Editing a minibinder against a mannose-6-phosphate isomerase domain protein

The target was the mannose-6-phosphate isomerase type II C-terminal domain-containing protein from Candidatus Doudnabacteria.

Target sequence: MGSMGGEPIIQSKPWGGEVWVVVQEKYAMKHIVVEASKRFSLQKHTKKEETWYIVSGSPIIVLGEKKFQAKKGDVIHVSPGTAHRMEAGSSDVEFFEVSTGFDDLWDITRLEDDYGR

Starting binder sequence: NKEEIIKELKEIAKQMDVALGEDKKKFFELAKEFAIKFRELIMSDPEEIEALKNGDADKFIALLKLVNQ

The predicted pose of the binder on its target:
Amino acid sequence: MGSMGGEPIIQSKPWGGEVWVVVQEKYAMKHIVVEASKRFSLQKHTKKEETWYIVSGSPIIVLGEKKFQAKKGDVIHVSPGTAHRMEAGSSDVEFFEVSTGFDDLWDITRLEDDYGR
Amino acid sequence: NKEEIIKELKEIAKQMDVALGEDKKKFFELAKEFAIKFRELIMSDPEEIEALKNGDADKFIALLKLVNQ
């Protein structure tokens, strides 16, 4: 297990942060915070499938052409090719991301990014 | 022991819920502890890892529901 053999990594982001629980060549699990009033990039992947489990907060979810509010306990599935983003709103959002199906380190396209990346 | 690891994960998750609103440094230190314990849980069941490698996240999500309510 790649990142399972050592100290868990904390990665800081301009919108929050994440802990890499498991990060392997073909699957990953991350524990993520999106800070209040922030959102990560609107993005899509060609092969990567994601499943989100909302632990805390009431984020606005962008998923393809849909936009809806999620809550604690919700599970959100992101199919390959689907544009997606989470917007925290008035409170911090805590969630887990489980991702599978990828085998390409560059499998991200950012469509909108508040931070110019 | 799976049941004991799950009990510990639930306790860490409760502390993280409190810390999120108060102390983000403490939250992320607890999240590292959670990650270490969760790794122990999933390593005890190679079938779950094999399912994940084949694109089936359902068992990981079920464990997350169990430990985070």

All structures and changes in binding described here were predicted by a computational model, and none was measured.

The first variant, Leu52Met, was classified by the model as affinity-reducing. In the binder's third helix, Leu52 had rested against target Tyr27 and Thr100. With methionine there, the binder could not be placed reliably, so a longer, unbranched side chain may have suited that surface less well. The starting sequence remained the best design so far.

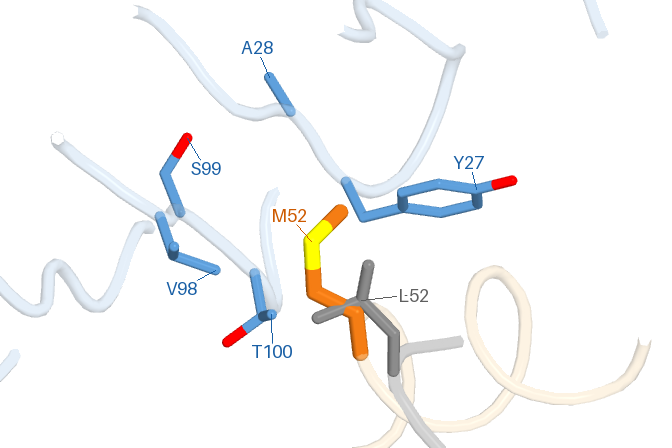
Close-up of Leu52Met on the earlier design's pose near target Tyr27, Val98 and Thr100, with the old side chain gray, the new one orange and target residues blue. Dashes in these pictures mark polar contacts in a single prediction; some don't hold up in repeat predictions, and the text doesn't count them.

For binding to the target, Lys24Gln was predicted to be harmful. Lys24, in the binder's second helix, had formed a salt bridge with target Asp92. Glutamine is polar but uncharged, and losing that attraction plausibly explained why no dependable pose emerged. Lysine stayed.

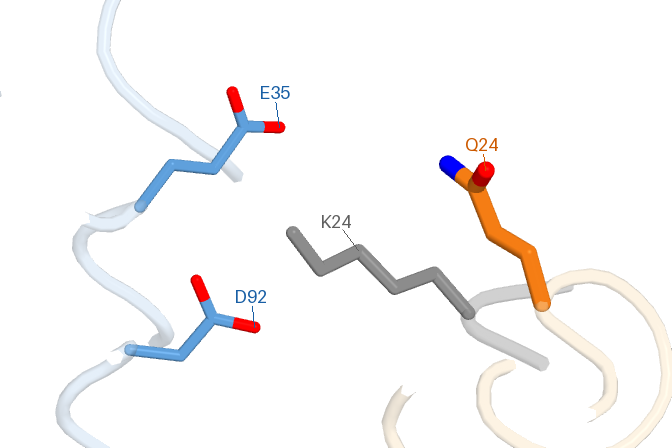
Lys24Gln on the earlier design's pose, with target Glu35 and Asp92.

Taken on its own, Lys65Glu appeared to disfavor binding in the model. Lys65, in the binder's fourth helix, had lain against target Tyr53. Glutamate offers less hydrocarbon to an aromatic ring and reverses the charge, and either could have mattered. The pose became uncertain, and the edit was dropped.

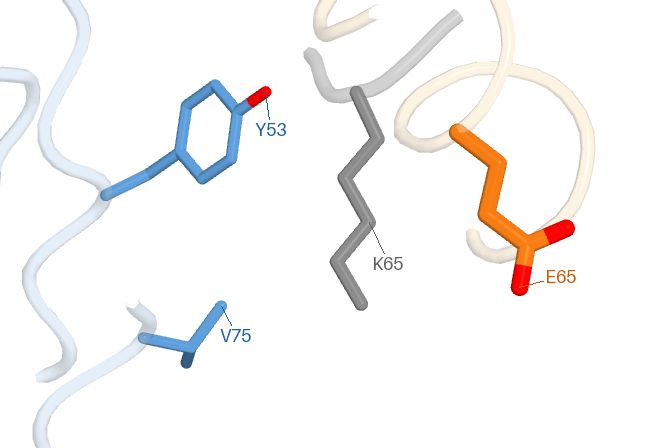
Lys65Glu on the earlier design's pose, with target Tyr53 and Val75.

With Lys32Trp/Gln69His in place, predicted binding was weaker than for the best design so far. Binder Lys32, in the second helix, had formed a salt bridge with target Glu7 and touched Pro8 and Ile10, whereas the terminal Gln69 had no steady contact. The lost salt bridge was the likelier culprit, though the pairing and an unresolved pose left this open. Neither edit was kept.

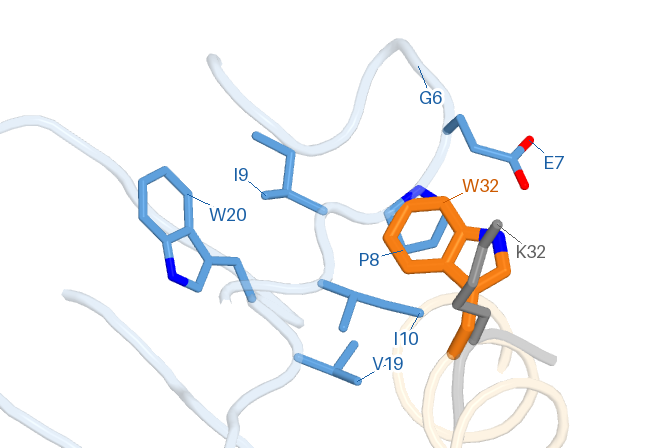
Lys32Trp on the earlier design's pose, with target Glu7, Pro8, Ile10 and their neighbors.

The variant Leu52Val/Asn68Ile was classified by the model as affinity-enhancing. In a shifted pose, binder Val52 no longer touched target Thr100 but stayed against Tyr27 and made a backbone hydrogen bond to it. Near the binder's C-terminus, Ile68 retained the asparagine's contact with target Val55 and also reached Phe96, two nonpolar partners well matched to isoleucine. Elsewhere, binder Lys24 gained a salt bridge with target Glu35, while Met43 reached target Met1 and Ala57 reached target Thr51. Neither edit could be credited alone, and both were carried forward in the new best design so far.

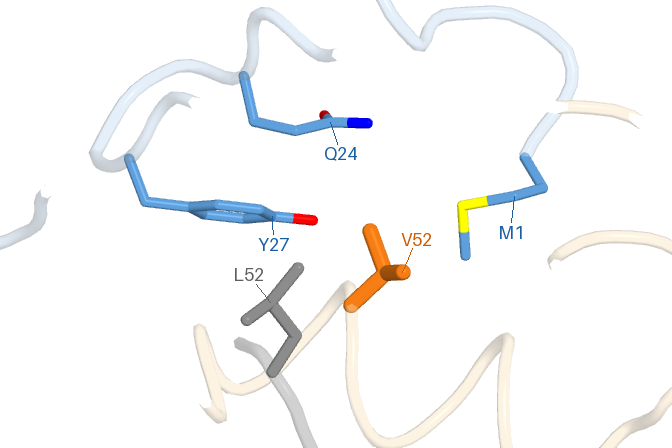
Leu52Val, with the old binder laid onto the new pose, beside target Met1, Gln24 and Tyr27.

For binding to the target, Ala31Leu/Ile61Gln was predicted to be very harmful. Binder Ala31, in the second helix, had touched target Val19, and Ile61, in the fourth, had touched target Tyr53. Leucine may have crowded a tight space, or glutamine may have weakened a nonpolar contact. The model found no convincing arrangement, and both edits were discarded.

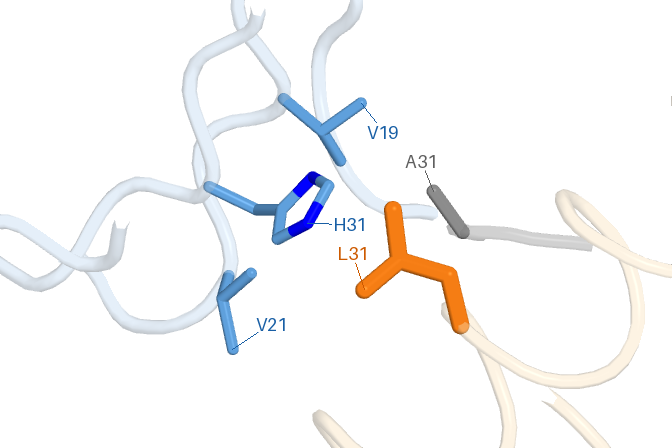
Ala31Leu, with target Val19, Val21 and His31.

Taken on its own, Met43Lys appeared to disfavor binding strongly in the model. Met43, in the binder's second helix, had nestled against target Met1 and Met4. The lysine made no lasting contact, and the binder adopted a different pose. This suggested that a charged tip was poorly tolerated among those nonpolar side chains, and methionine was retained.

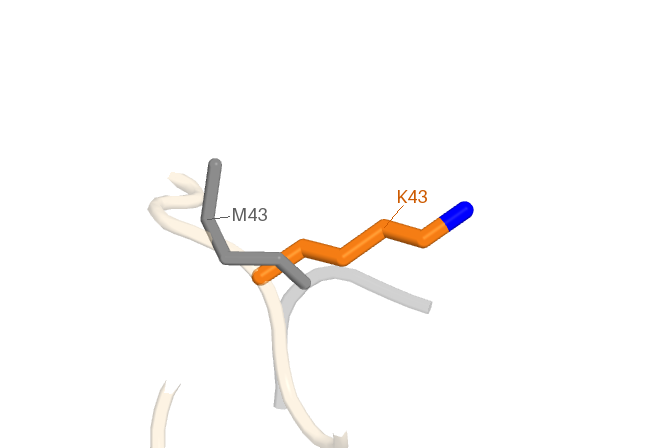
Met43Lys, with the old binder laid onto the new pose and no target residue near enough to draw.

With Phe38Met/Ile61Trp in place, predicted binding was far weaker than for the best design so far. Phe38, in the binder's second helix, had leaned on target Met29, and Ile61 on target Tyr53. One edit removed a rigid ring and the other added a bulky one, so either could have spoiled the fit. No trustworthy pose was available to distinguish them, and the pair was set aside.

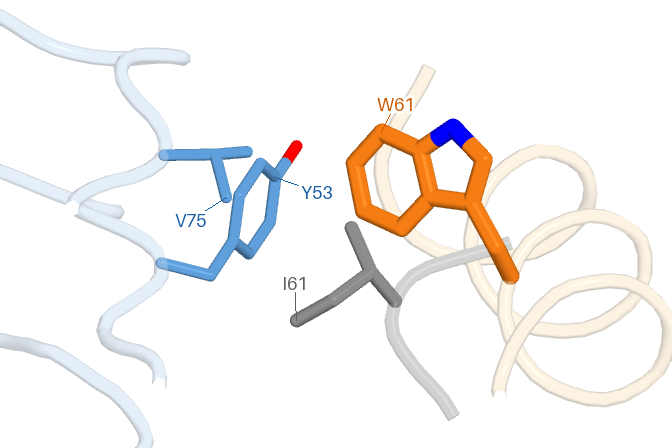
Ile61Trp on the earlier design's pose, with target Tyr53 and Val75.

The variant Phe60Gln/Ile61Tyr was classified by the model as strongly affinity-reducing. In the binder's fourth helix, Phe60 had covered target Tyr27, Met29 and Val98, next to Ile61 on Tyr53. The variant docked differently: Gln60 only grazed target Ile10 and Val19, while Tyr61 met Pro8, Ile10 and Val19 and hydrogen-bonded to His31. These new contacts apparently did not make up for leaving the original nonpolar patch, and neither edit was kept.

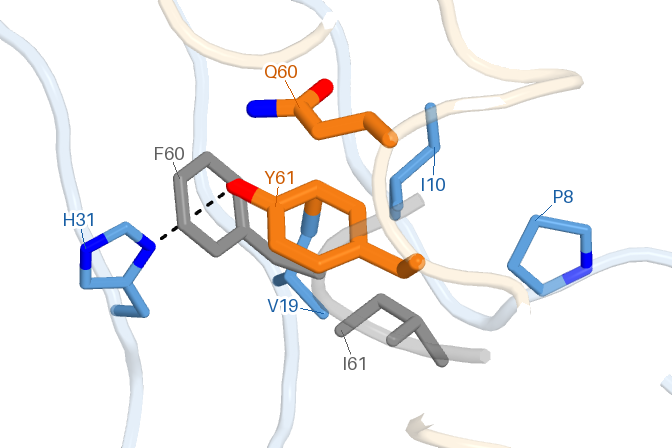
Phe60Gln/Ile61Tyr, with the old binder laid onto the new pose, beside target Pro8, Ile10, Val19 and His31.

For binding to the target, Arg39Leu was predicted to be very harmful. Arg39, in the binder's second helix, had lain along target Met4 and Pro8 and hydrogen-bonded to the backbone of Gly6 and Val21. Leucine provides a nonpolar surface but no side-chain hydrogen bonds, which probably explained the loss of a well-defined pose. Arginine stayed.

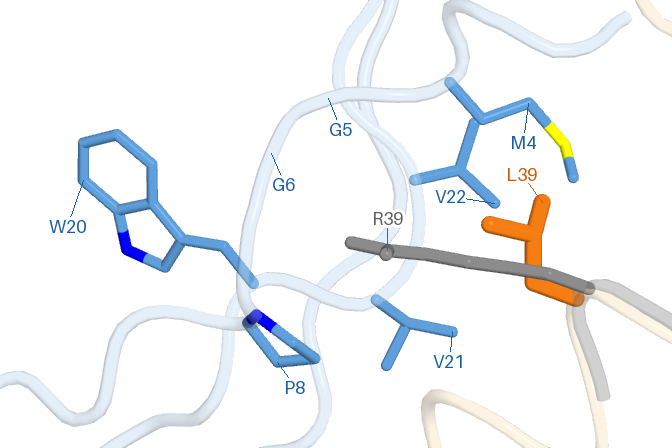
Arg39Leu on the earlier design's pose, with target Met4, Gly6, Pro8 and Val21 among the residues drawn.

Taken as a pair, Leu20Asn/Val52Arg appeared to disfavor binding strongly in the model. Leu20, in the binder's first helix, had touched target Val33, Asp92 and Glu94, while Val52 had sat against target Tyr27. Both edits replaced nonpolar side chains with polar ones, and arginine also added considerable length. The binder's placement became unclear, the cause could not be assigned, and both were dropped.

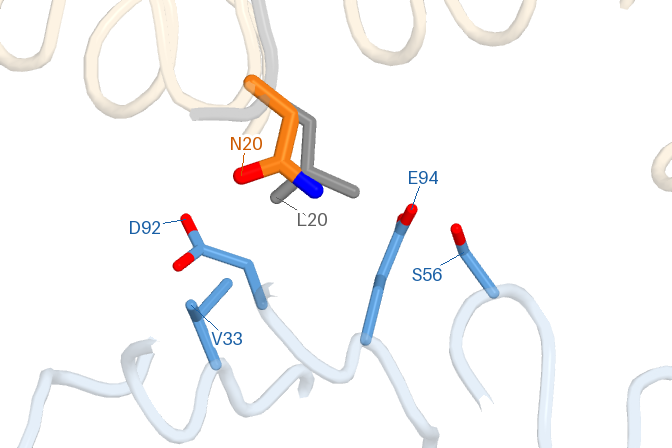
Leu20Asn on the earlier design's pose, with target Val33, Ser56, Asp92 and Glu94.

With Lys32Ile in place, predicted binding was far weaker than for the best design so far. Binder Lys32 had touched target Ile10 and formed its salt bridge with Glu7. Isoleucine could in principle serve the first contact but not the second, and no reliable pose resulted. Together with the earlier tryptophan variant, this pointed to a need for the positive charge, so lysine was retained.

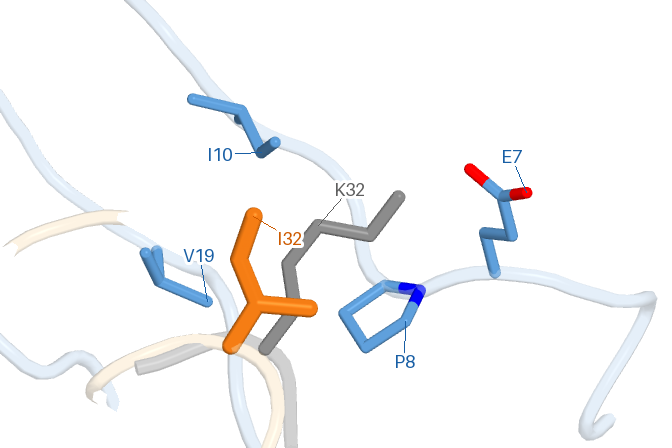
Lys32Ile, with target Glu7, Pro8, Ile10 and Val19.

The variant Arg39Gly was classified by the model as strongly affinity-reducing. Glycine removed the side chain that had touched target Met4 and Pro8 and bonded to the target backbone, and it also tends to destabilize helices. The pose was again uncertain. Because the helix-friendly leucine had fared badly too, lost hydrogen bonding was the simplest shared explanation. The edit was discarded.

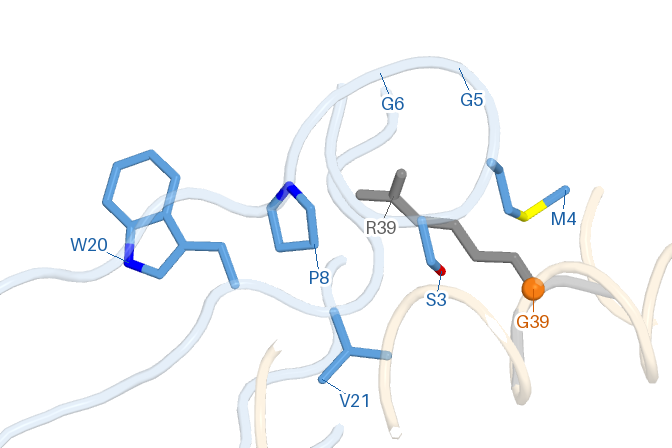
Arg39Gly, with target Met4, Gly6, Pro8, Val21 and their neighbors.

For binding to the target, Arg39Tyr/Ile68Thr was predicted to be very harmful. Tyrosine's single hydroxyl was unlikely to reproduce the bonds from binder Arg39 to the backbone of target Gly6 and Val21. Threonine also offered less nonpolar surface than Ile68 had given to target Val55 and Phe96. Either edit could have left the complex poorly defined, and neither was kept.

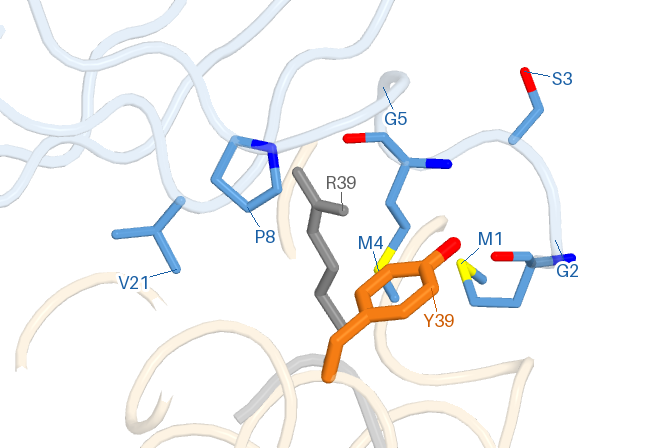
Arg39Tyr on the earlier design's pose, with target Met4, Gly5, Pro8 and Val21 among the residues drawn.

Taken together, Leu20Gln/Phe38Tyr appeared to disfavor binding strongly in the model. Glutamine put a polar group where binder Leu20 had met target Val33, and tyrosine added a hydroxyl to the ring that had met target Met29. Burying polar groups without partners is costly, but with no credible pose that explanation remained tentative. The pair was set aside.

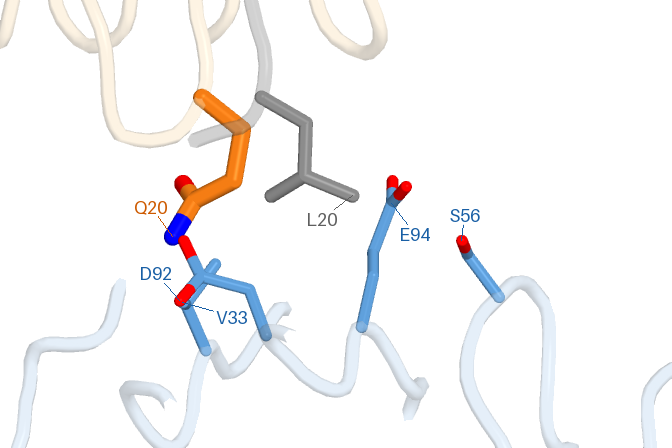
Leu20Gln on the earlier design's pose, with target Val33, Ser56, Asp92 and Glu94.

With Phe60Met in place, predicted binding was far stronger than for the best design so far. Binder Met60 kept the contacts with target Tyr27 and Met29 but gave up Val98. Binder Arg39 gained a contact with target Gly5 and a hydrogen bond to the backbone of Trp20, and Lys24 switched from target Glu35 back to Asp92. Meanwhile, binder Phe28 lost target Val19 and Ala57 lost target Thr51. A slimmer, flexible side chain that was still nonpolar, unlike the earlier glutamine, may have let the whole binder settle more comfortably. This variant became the best design so far.

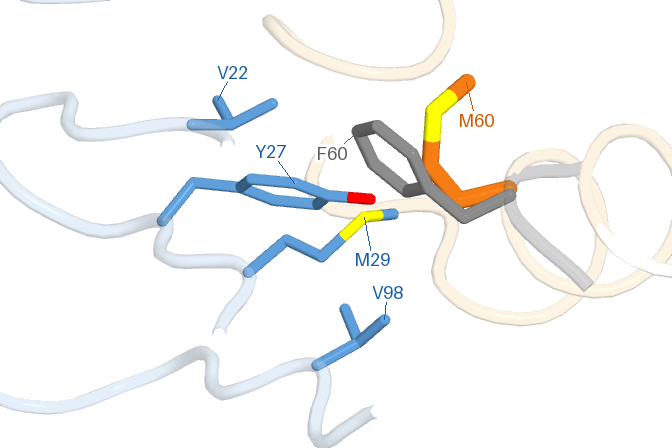
Phe60Met, with target Val22, Tyr27, Met29 and Val98.

The variant Asn1Ser/Glu48Asn was classified by the model as affinity-enhancing. Neither the binder's first residue nor position 48, in its third helix, had a steady contact with the target before or after. Binder Phe28 regained target Val19, but the contacts did not explain how these edits helped. Both were carried forward.

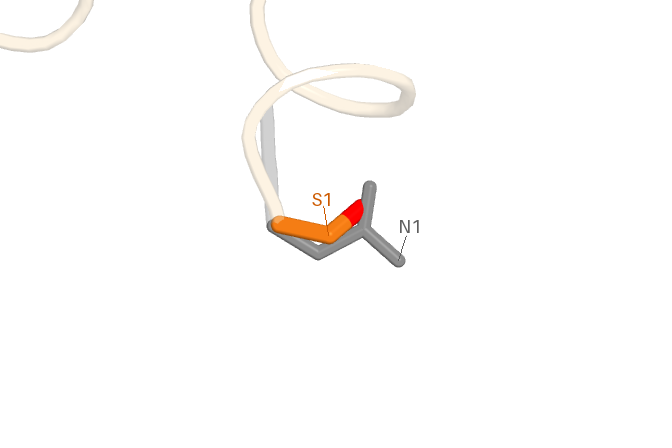
Asn1Ser, with no target residue near enough to draw.

For binding to the target, Arg39Tyr/Glu40Asp was predicted to be very harmful. Binder Arg39 had by then been hydrogen-bonding to the backbone of target Gly5, Gly6, Trp20 and Val21. In a different pose, Tyr39 lay against target Val55 and Phe96 instead, while neighboring position 40 had no steady contact with either side chain. Losing arginine was the likely cause, consistent with its other replacements, and both edits were dropped.

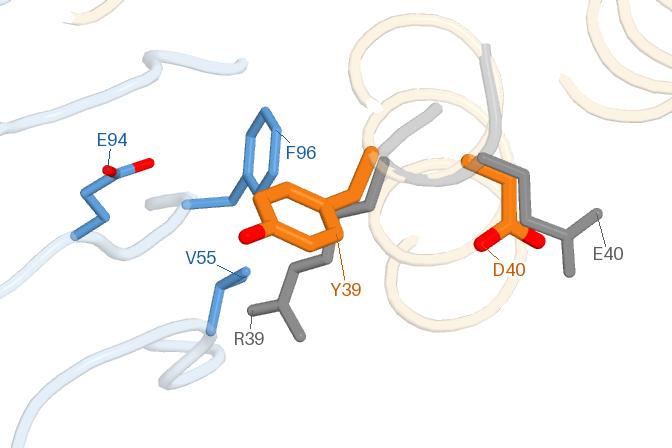
Arg39Tyr/Glu40Asp, with the old binder laid onto the new pose, beside target Val55, Glu94 and Phe96.

The best design overall carried Asn1Ser/Glu48Asn/Leu52Val/Phe60Met/Asn68Ile. It was predicted to bind far better than the starting design, and the model was confident in its interface.

Final binder sequence: SKEEIIKELKEIAKQMDVALGEDKKKFFELAKEFAIKFRELIMSDPENIEAVKNGDADKMIALLKLVIQ

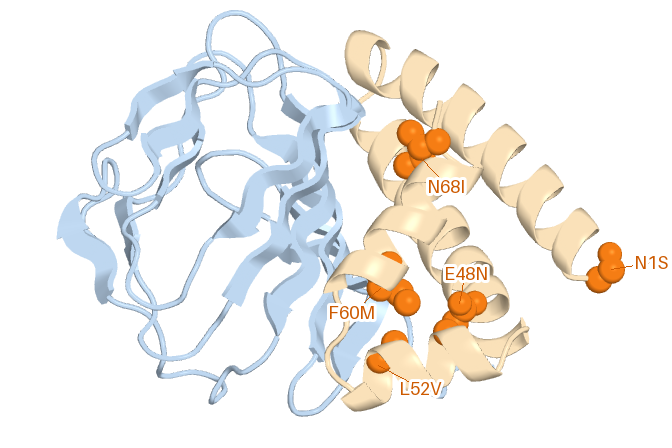
The whole final complex, with the target pale blue, the binder pale orange and side chains that differ from the start as orange spheres.

The predictions favored a binder that laid nonpolar side chains across the target's strands and anchored them with a few positive charges. Binder position 39 called for arginine to bond with the target backbone, and positions 24 and 32 for lysines facing target Asp92 and Glu7. Methionine was favored at binder position 43, against target Met4, and at position 60, against target Tyr27 and Met29. Compact Val52 near target Tyr27 and nonpolar Ile68 on target Val55 and Phe96 were favored as a pair.

Binder Leu20, Ala31, Phe38 and Ile61 also looked worth keeping, although they were only changed alongside other edits. Binder Phe27, Phe28, Phe34 and Leu64 supplied further nonpolar contacts but were never tested. The predictions argued against removing the positive anchors, placing glutamate at position 65 beside target Tyr53, or putting polar or oversized side chains into the nonpolar patches.